# Designing a minibinder against Spc24

The target was the kinetochore protein Spc24 from Micrurus.

Target sequence: MITEEKVAQRLSDREEELKASIQKLQKIEQKLLQTNKKDEKLRINTNELRKELETLREESKQQQQKATEEADRSTSATYLVHLYYQICQIDWDYSCEPTLIKGTHYGPDIAQSINLDSSQHSPCFISDYLWNLVNTSWLNKETFGEQ

Starting binder sequence: PSEKELAKDIARMKLVFNSPSSALKKAIKILEEYIESKKKSGDPNAEIYIKLAKEELEIVKELLKNQ

The two are predicted to dock like this:
């Protein structure tokens, strides 16, 4: 008789222990699910940030290449301007209207002013005028510099 | 000089070189004399100027050929 009541009490105690363990397992499972959800969100965000960083690196690389090409072009144009100055000895005036051709030709003895309106002269006239200035410098060199 | 000023210089110099056939022949002579003078000069930048002058010489010769 007493033995049946003692067995019933042990079963009840074990059932409470089992319920407490099940509740602990359920809390751990919920925490694991929350942690996995946060990890997945971080993984997505990290991947999006990596893509954005790669895009910014590519844009930065293209900007640097563009700046380098502009610097190289400016350097080449500078040498070309110096080449023409060495040949023609003309220092152009850039402050005037685009239709005006102004500058100074530096001859061996005398500097001559250039002041032409391209709207009033043919290209052939302008070319002949400028070449006469340049040829005078070369002709004088040949005539007097033959020795 | 600015890039805008350099472009003006190039355009004005092309006007001098891109003229009638008599002026193109003069440009060829002067460019050839410049190249020979520059080879002898000892200028540390001579190779750059010789290269550019040869390129301009080819352009002027092509323009003369198309006259």
């Amino acid at each position: 008789m007493i033995t049946e009541e003692k067995v019933a009490q042990r079963l009840s105690d074990r059932e409470e222990e089992l319920k407490a363990s099940i509740q602990k397992l359920q809390k751990i499972e919920q925490k694991l699910l929350q942690t996995n959800k946060k990890d997945e969100k971080l993984r997505i965000n990290t991947n999006e940030l990596r893509k954005e960083l790669e895009t910014l690196r590519e844009e930065s690389k293209q900007q640097q290449q563009k700046a380098t090409e502009e610097a190289d072009r400016s350097t080449s144009a500078t040498y070309l301007v110096h080449l023409y100055y060495q040949i023609c000895q003309i220092d152009w005036d850039y402050s005037c209207e685009p239709t005006l051709i102004k500058g100074t030709h530096y001859g061996p003895d005398i500097a001559q002013s250039i002041n032409l309106d391209s709207s009033q002269h043919s290209p052939c006239f302008i070319s002949d005028y400028l070449w006469n200035l340049v040829n005078t410098s070369w002709l004088n060199k040949e005539t007097f510099g033959e020795q | 000089p600015s890039e805008k000023e350099l472009a003006k210089d190039i355009a004005r110099m092309k006007l001098v070189f891109n003229s009638p056939s008599s002026a193109l022949k003069k440009a060829i002579k002067i460019l050839e004399e410049y190249i020979e003078s520059k080879k002898k000069s000892g200028d540390p930048n001579a190779e750059i100027y010789i290269k550019l002058a040869k390129e301009e010489l080819e352009i002027v010769k092509e323009l003369l050929k198309n006259q």

All structures and effects on binding described here were computed from models of the interface, not measured.

## The middle of the binder's helices

Round 1 combined p.Met13Gln in binder helix 1 with p.Ala27Val in helix 2. Met13 had rested against target Tyr84 and Trp92, and Ala27 against target Trp131. The pair was predicted to bind worse and was dropped. Both new side chains kept these partners, but the binder's loop lost touch with target Cys124 and Ser127. A polar amide may have suited the aromatic surface less well, or valine may have crowded the tryptophan.

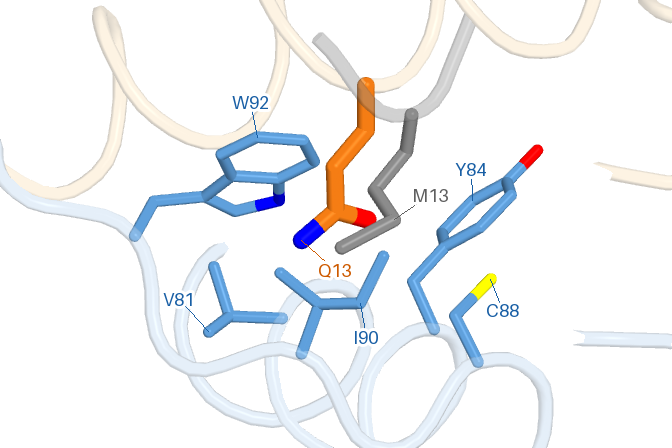
Binder p.Met13Gln beside target Tyr84 and Trp92, with the old side chain gray, the new one orange and target residues blue. The close-ups each come from a single predicted structure, whose polar contacts are dashed; only those that persist from model to model count as bonds in the text.

Round 2 made p.Ala53Leu in helix 3, where alanine lay against target Leu83. The predicted effect was strongly negative, so Ala53 stayed. No reliable bound arrangement emerged, suggesting that there was little room for a larger side chain.

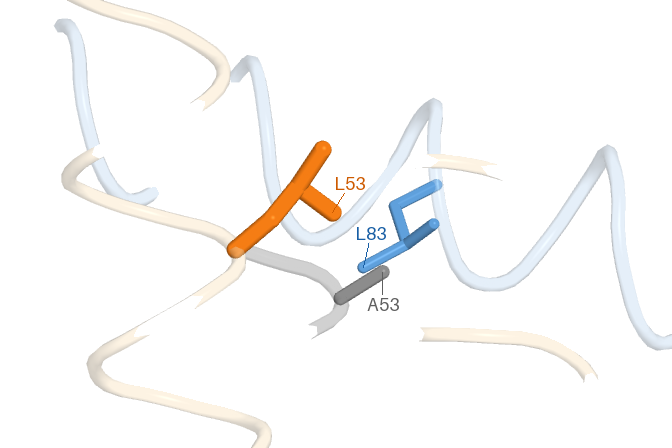
Binder p.Ala53Leu near target Leu83.

## Helix 1 and the flanking contacts

Round 3 paired p.Ala11Phe in helix 1 with p.Glu33Leu in helix 2. Ala11 had no consistent partner, and Glu33 only grazed target Trp138. This design ranked higher and became the parent sequence. Leu33 reached target Leu139, while Phe11 still made no lasting contact. Replacing a charge beside hydrophobic residues was a plausible benefit, though neither substitution was tested alone here.

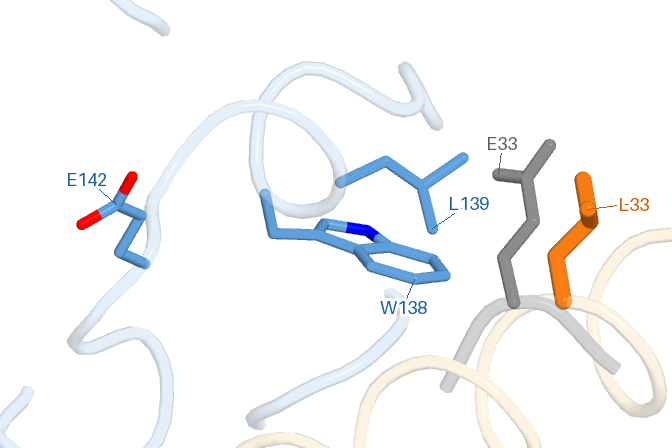
Binder p.Glu33Leu near target Trp138, Leu139 and Glu142.

Round 4 introduced p.Leu6Ile in helix 1 and p.Glu56Ser in helix 3. Leu6 had touched target Ala77 and Val81; Glu56 had lain along target Leu80 and Tyr84, hydrogen bonding to the tyrosine. The variant ranked lower and was set aside. Ile6 lost steady contact, and Ser56 kept the hydrogen bond without the packing. Either loss of nonpolar contact could have mattered.

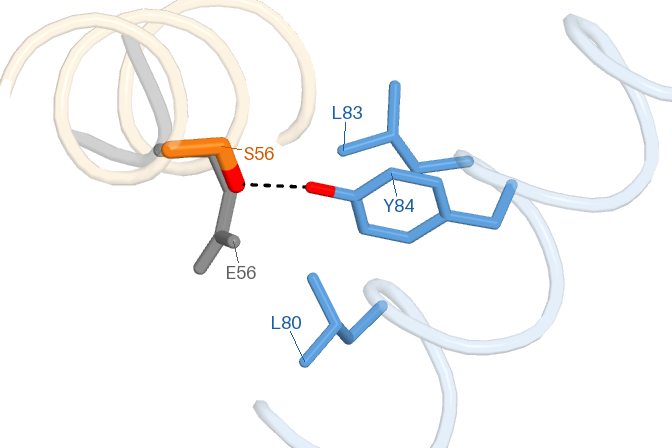
Binder p.Glu56Ser beside target Leu80, Leu83 and Tyr84.

Round 5 changed helix 1 with p.Lys8Val and p.Phe11Ile. Lys8 had hydrogen bonded to the backbone of target Tyr94 and Cys96, whereas Phe11 had no regular partner. The new design was predicted to bind better and took over as the parent sequence. Val8 settled against target Ala77 and Leu80, Ile11 met target Tyr84 and Trp92, and binder Glu5 formed a salt bridge with target Arg73. The change of partners suggested that the helix had reseated itself, presenting both aliphatic side chains to hydrophobic surface.

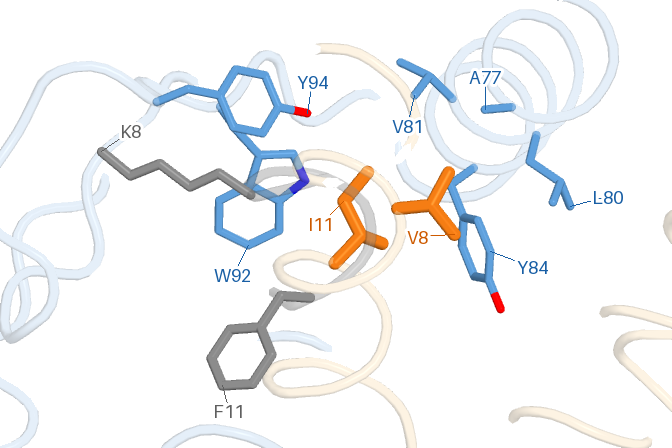
Binder p.Lys8Val and p.Phe11Ile near target Ala77, Leu80, Tyr84 and Trp92, with the old binder laid onto the new pose.

## Contacts across the three helices

Round 6 tested p.Asn18Ser at the end of helix 1 with p.Ala53Glu in helix 3. Asn18 had leaned on target Pro123, and Ala53 now just brushed target Leu83. Binding was predicted to be far worse, and neither was kept. The complex could not be modelled with confidence. As in round 2, extra bulk at position 53 was a likely problem, here with a charge added, though Ser18 may have contributed.

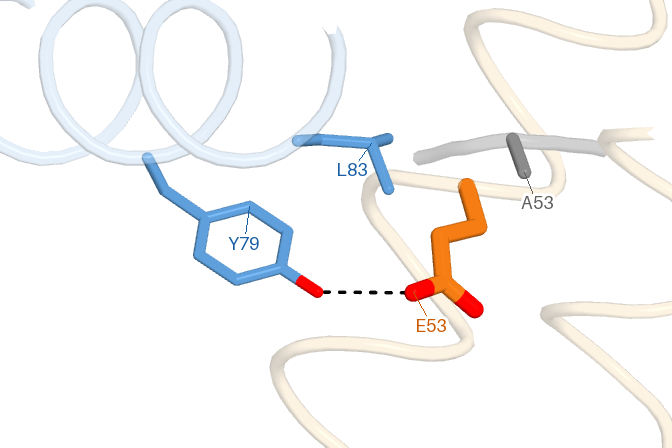
Binder p.Ala53Glu near target Tyr79 and Leu83.

Round 7 brought p.Lys4Tyr to helix 1 and p.Tyr34Trp to helix 2. Lys4 had touched target Ala77 and Thr78. Tyr34 had nestled among target Leu83, Gln86, Ile87 and Trp138, with a hydrogen bond to Gln86. The predicted effect was neutral, leaving the parent sequence unchanged. Tyr4 additionally reached target Val81, while Trp34 kept its neighbors but lost the hydrogen bond. Gain and loss may have cancelled, or both may have been minor.

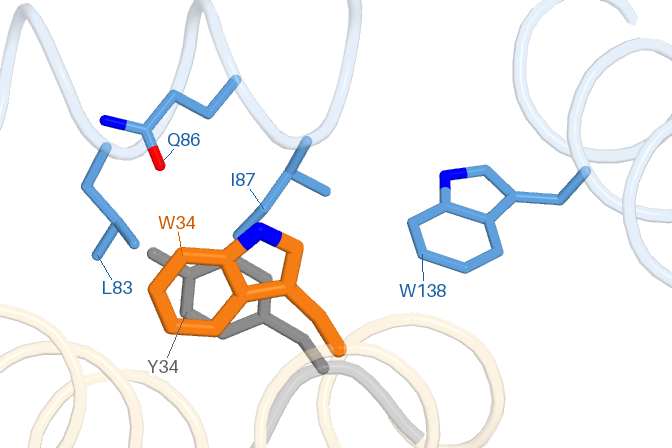
Binder p.Tyr34Trp among target Leu83, Gln86, Ile87 and Trp138.

Round 8 joined p.Val8Lys to p.Ala27Leu. Val8 had covered target Ala77 and Leu80, and Ala27 had faced target Trp131. The design ranked much lower and was discarded. Lys8 retained only Leu80, and binder Lys4 and Glu5 also came away from Ala77; Leu27 still touched Trp131. A charge on the hydrophobic face probably unsettled helix 1, but crowding at position 27, as suspected in round 1, was also possible.

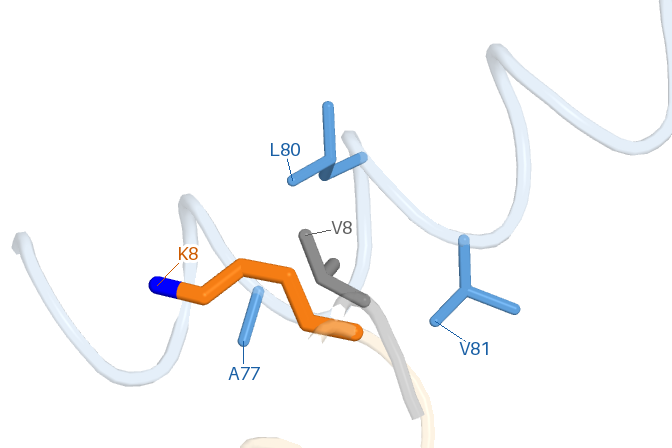
Binder p.Val8Lys beside target Ala77, Leu80 and Val81.

## The target's strands and the binder's first loop

Round 9 made only p.Lys14Leu, in helix 1, where lysine lay across Trp92 and Ile101 on the target's strands. The predicted effect was positive, and this became the parent sequence. Leu14 kept the same partners, and binder Tyr49 gained a hydrogen bond to target His82. Leucine probably covered this hydrophobic patch without the cost of drawing a charged group out of water.

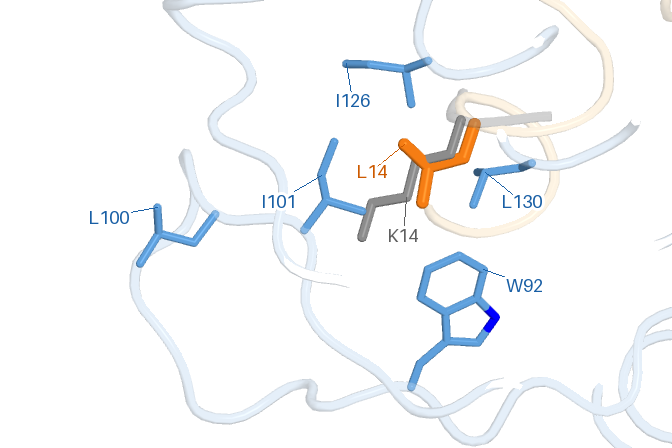
Binder p.Lys14Leu beside target Trp92, Leu100, Ile101, Ile126 and Leu130.

Round 10 altered the loop after helix 1 with p.Ser19Met and p.Pro20Lys. Ser19 had hydrogen bonded to target Ser127, and Pro20 had sat against target Cys124 and Asp128. Predicted to bind worse, the pair was not retained. Met19 touched target Trp131 and Lys20 formed a salt bridge with Asp128, but the hydrogen bonds from binder Ser19 and Ser22 disappeared. An exposed salt bridge may have been poor compensation for those bonds and for proline's rigidity.

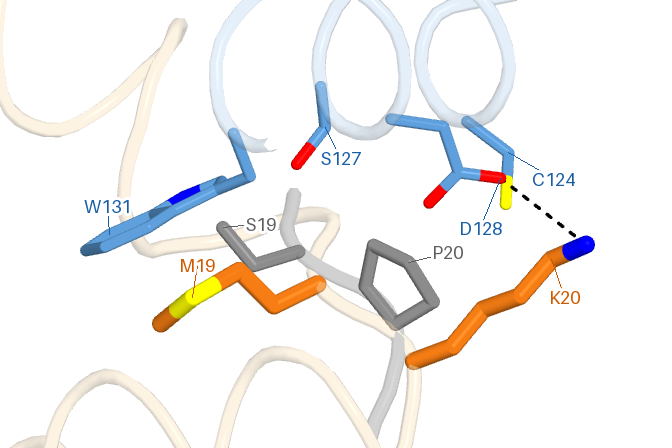
Binder p.Ser19Met and p.Pro20Lys near target Cys124, Ser127, Asp128 and Trp131.

Round 11 combined p.Ser22Tyr, at the start of helix 2, with p.Glu56Ser. Ser22 had hydrogen bonded to target Asp128, while Glu56 had contacted target Leu80 and Tyr84. The variant fell far lower in the ranking and was dropped. Both new residues still made hydrogen bonds, but Ser56 again lost the packing, and binder Leu15, Asn18 and Ile30 each lost contact with part of the target. Glutamate's length may have mattered, although the bulky Tyr22 could also have disturbed the fit.

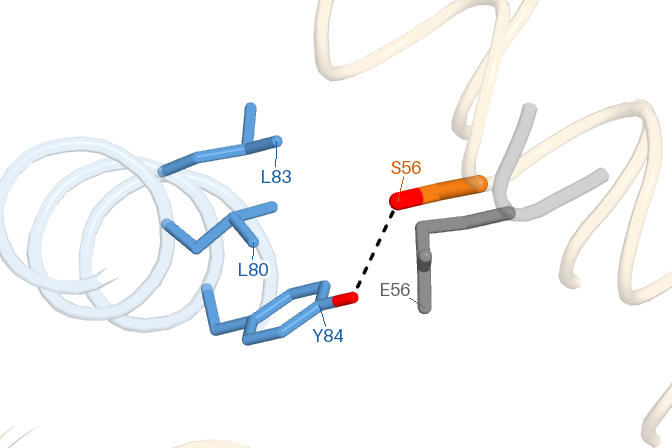
Binder p.Glu56Ser next to target Leu80, Leu83 and Tyr84.

## The aromatic surface and its rim

Round 12 paired p.Lys4Ala with p.Leu31Phe in helix 2. Lys4 had adjoined target Ala77 and Thr78, and Leu31 had only skimmed target Ile87. The ranking was essentially unchanged, as was the parent sequence. Ala4 kept lysine's partners, and Phe31 met target Tyr84 and Ile87, while binder Tyr49 lost its hydrogen bond to target His82. Together with round 7, this suggested that position 4 was permissive.

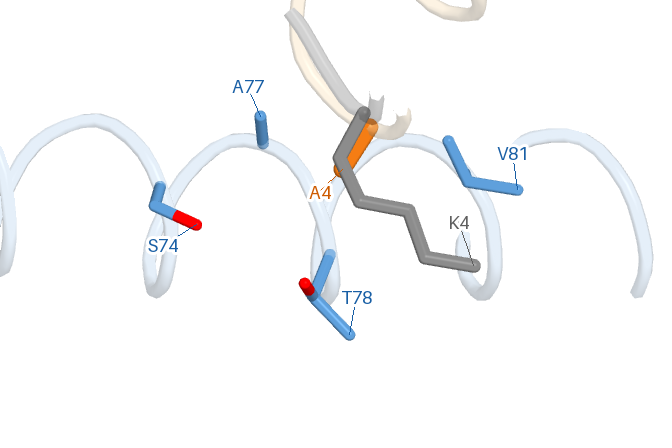
Binder p.Lys4Ala near target Ser74, Ala77, Thr78 and Val81.

Round 13 tested p.Leu14Phe and p.Tyr34Glu. Leu14 had covered target Trp92 and Ile101, and Tyr34 had occupied its site among target Leu83, Gln86, Ile87 and Trp138. The design was predicted to bind much worse and was rejected. The binder shifted, taking Phe14 to target Cys88, Leu130 and Trp131, and Glu34 to target Tyr79 and Leu83. Swapping a ring for a charge in a largely hydrophobic site could have dislodged it, as could extra bulk at position 14.

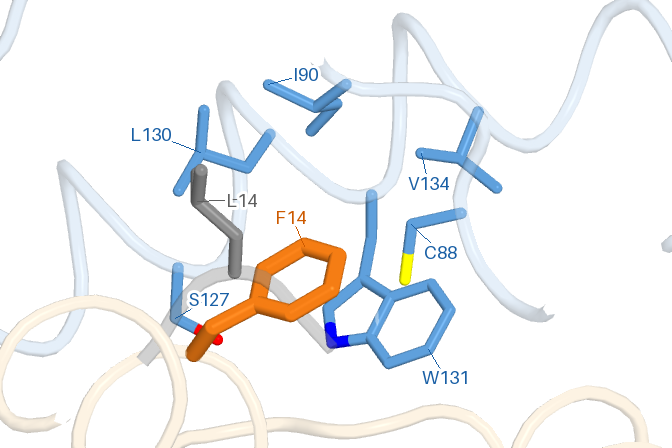
Binder p.Leu14Phe near target Cys88, Leu130 and Trp131, with the old binder laid onto the new pose.

Round 14 made p.Ile11Phe alone, replacing the residue that rested on target Tyr84 and Trp92. Its predicted effect was negative, so isoleucine stayed. Phe11 kept Tyr84 but exchanged Trp92 for target Cys88, and binder Leu15 lost its own contact with Tyr84. The rigid ring apparently fitted less well, which supported a role for Ile11 in the round 5 gain.

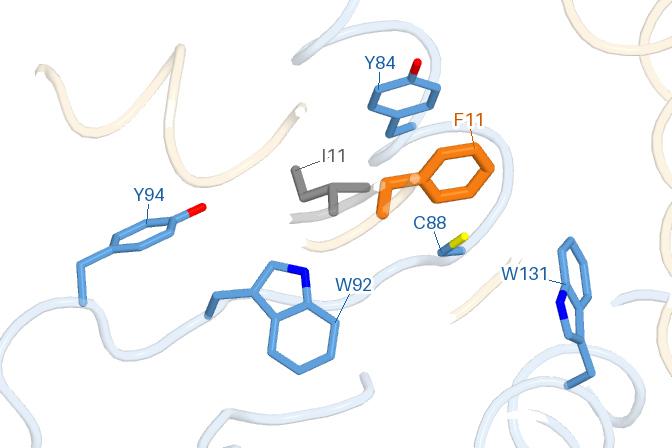
Binder p.Ile11Phe among target Tyr84, Cys88 and Trp92.

Round 15 introduced p.Asn45Asp in the loop before helix 3, where asparagine made glancing contact with target Tyr79. Predicted binding was about the same, and the substitution was not adopted. Asp45 lay more fully against Tyr79, but this peripheral contact seemed to count for little.

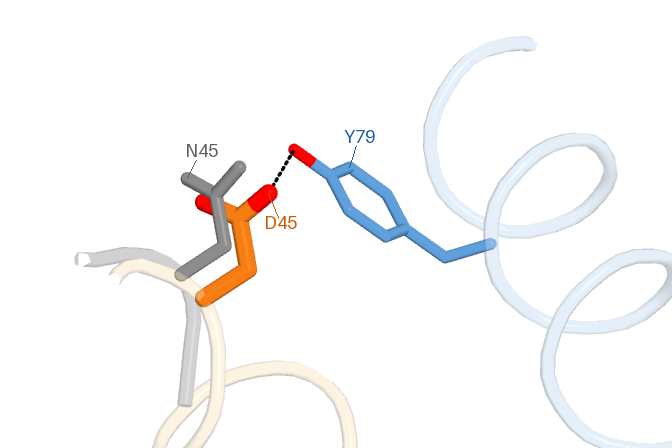
Binder p.Asn45Asp beside target Tyr79.

Round 16 placed p.Ile10Phe and p.Leu15Phe in helix 1. Ile10 had touched target Tyr94. Leu15 had contacted target Tyr84, Leu130 and Trp131, with a backbone hydrogen bond to the last. The variant ranked level with the parent sequence, which stood. Phe10 added target Trp92, while Phe15 traded Tyr84 for target Cys88 and Trp92. There seemed to be room for both rings, but no net benefit.

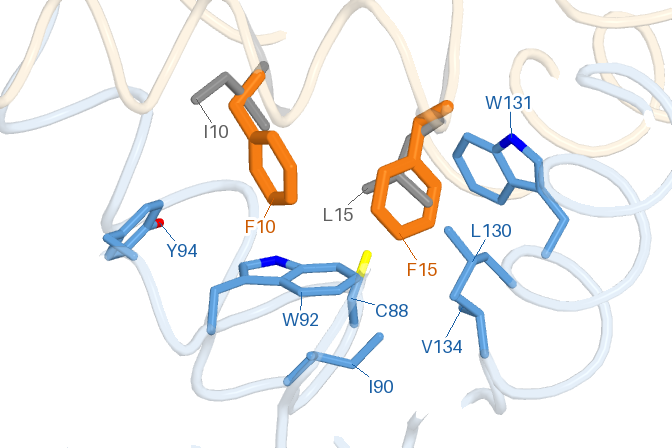
Binder p.Ile10Phe and p.Leu15Phe near target Cys88, Trp92, Tyr94, Leu130 and Trp131.

Round 17 made p.Ala23Ser in helix 2, where alanine faced target Trp131. The predicted effect was negligible, and Ala23 remained. Ser23 preserved the contact, probably because it was similarly small, although binder Ser22 lost its hydrogen bond to target Asp128.

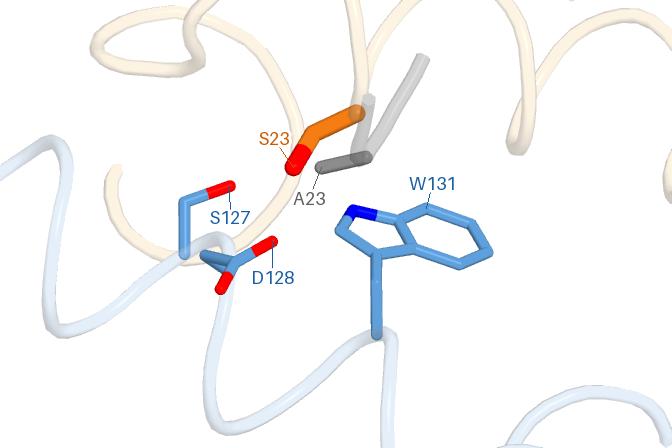
Binder p.Ala23Ser near target Ser127, Asp128 and Trp131.

## The whole interface

The best design was the parent sequence established in round 9, carrying p.Lys8Val, p.Ala11Ile, p.Lys14Leu and p.Glu33Leu. It was predicted to bind far better than the starting binder, with a confidently modelled interface.

Final binder sequence: PSEKELAVDIIRMLLVFNSPSSALKKAIKILELYIESKKKSGDPNAEIYIKLAKEELEIVKELLKNQ

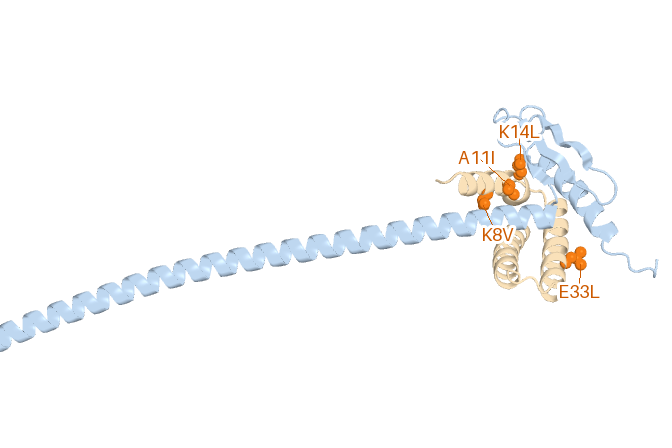
The final complex, with the target pale blue, the binder pale orange and side chains that differ from the start shown as orange spheres.

The predictions favored an aliphatic face on binder helix 1: Val8 against target Ala77 and Leu80, Ile11 against target Tyr84 and Trp92, and Leu14 against target Trp92 and Ile101. Single substitutions supported isoleucine over phenylalanine at 11 and leucine over lysine at 14. Binder position 15, beside target Leu130 and Trp131, appeared to accept leucine or phenylalanine.

On helix 2, the favored pattern was small residues at 23 and 27 facing target Trp131, hydrophobic Ile30 and Leu33 by target Trp138, and an aromatic ring at 34 near target Leu83 and Ile87. Helix 3 covered target Tyr79, Leu80 and Leu83, and fared best with alanine at 53 and the long glutamate at 56 reaching target Tyr84. The loop's Ser19 and Pro20 also seemed worth keeping, while binder positions 4 and 45 looked tolerant.

The clearest thing to avoid was bulk at position 53. Charges at 8 or 34, larger residues at 27 and serine at 56 also accompanied worse predictions, though always alongside another substitution. Overall, the models favored hydrophobic side chains sized to their sites, and extra contacts alone were often not enough.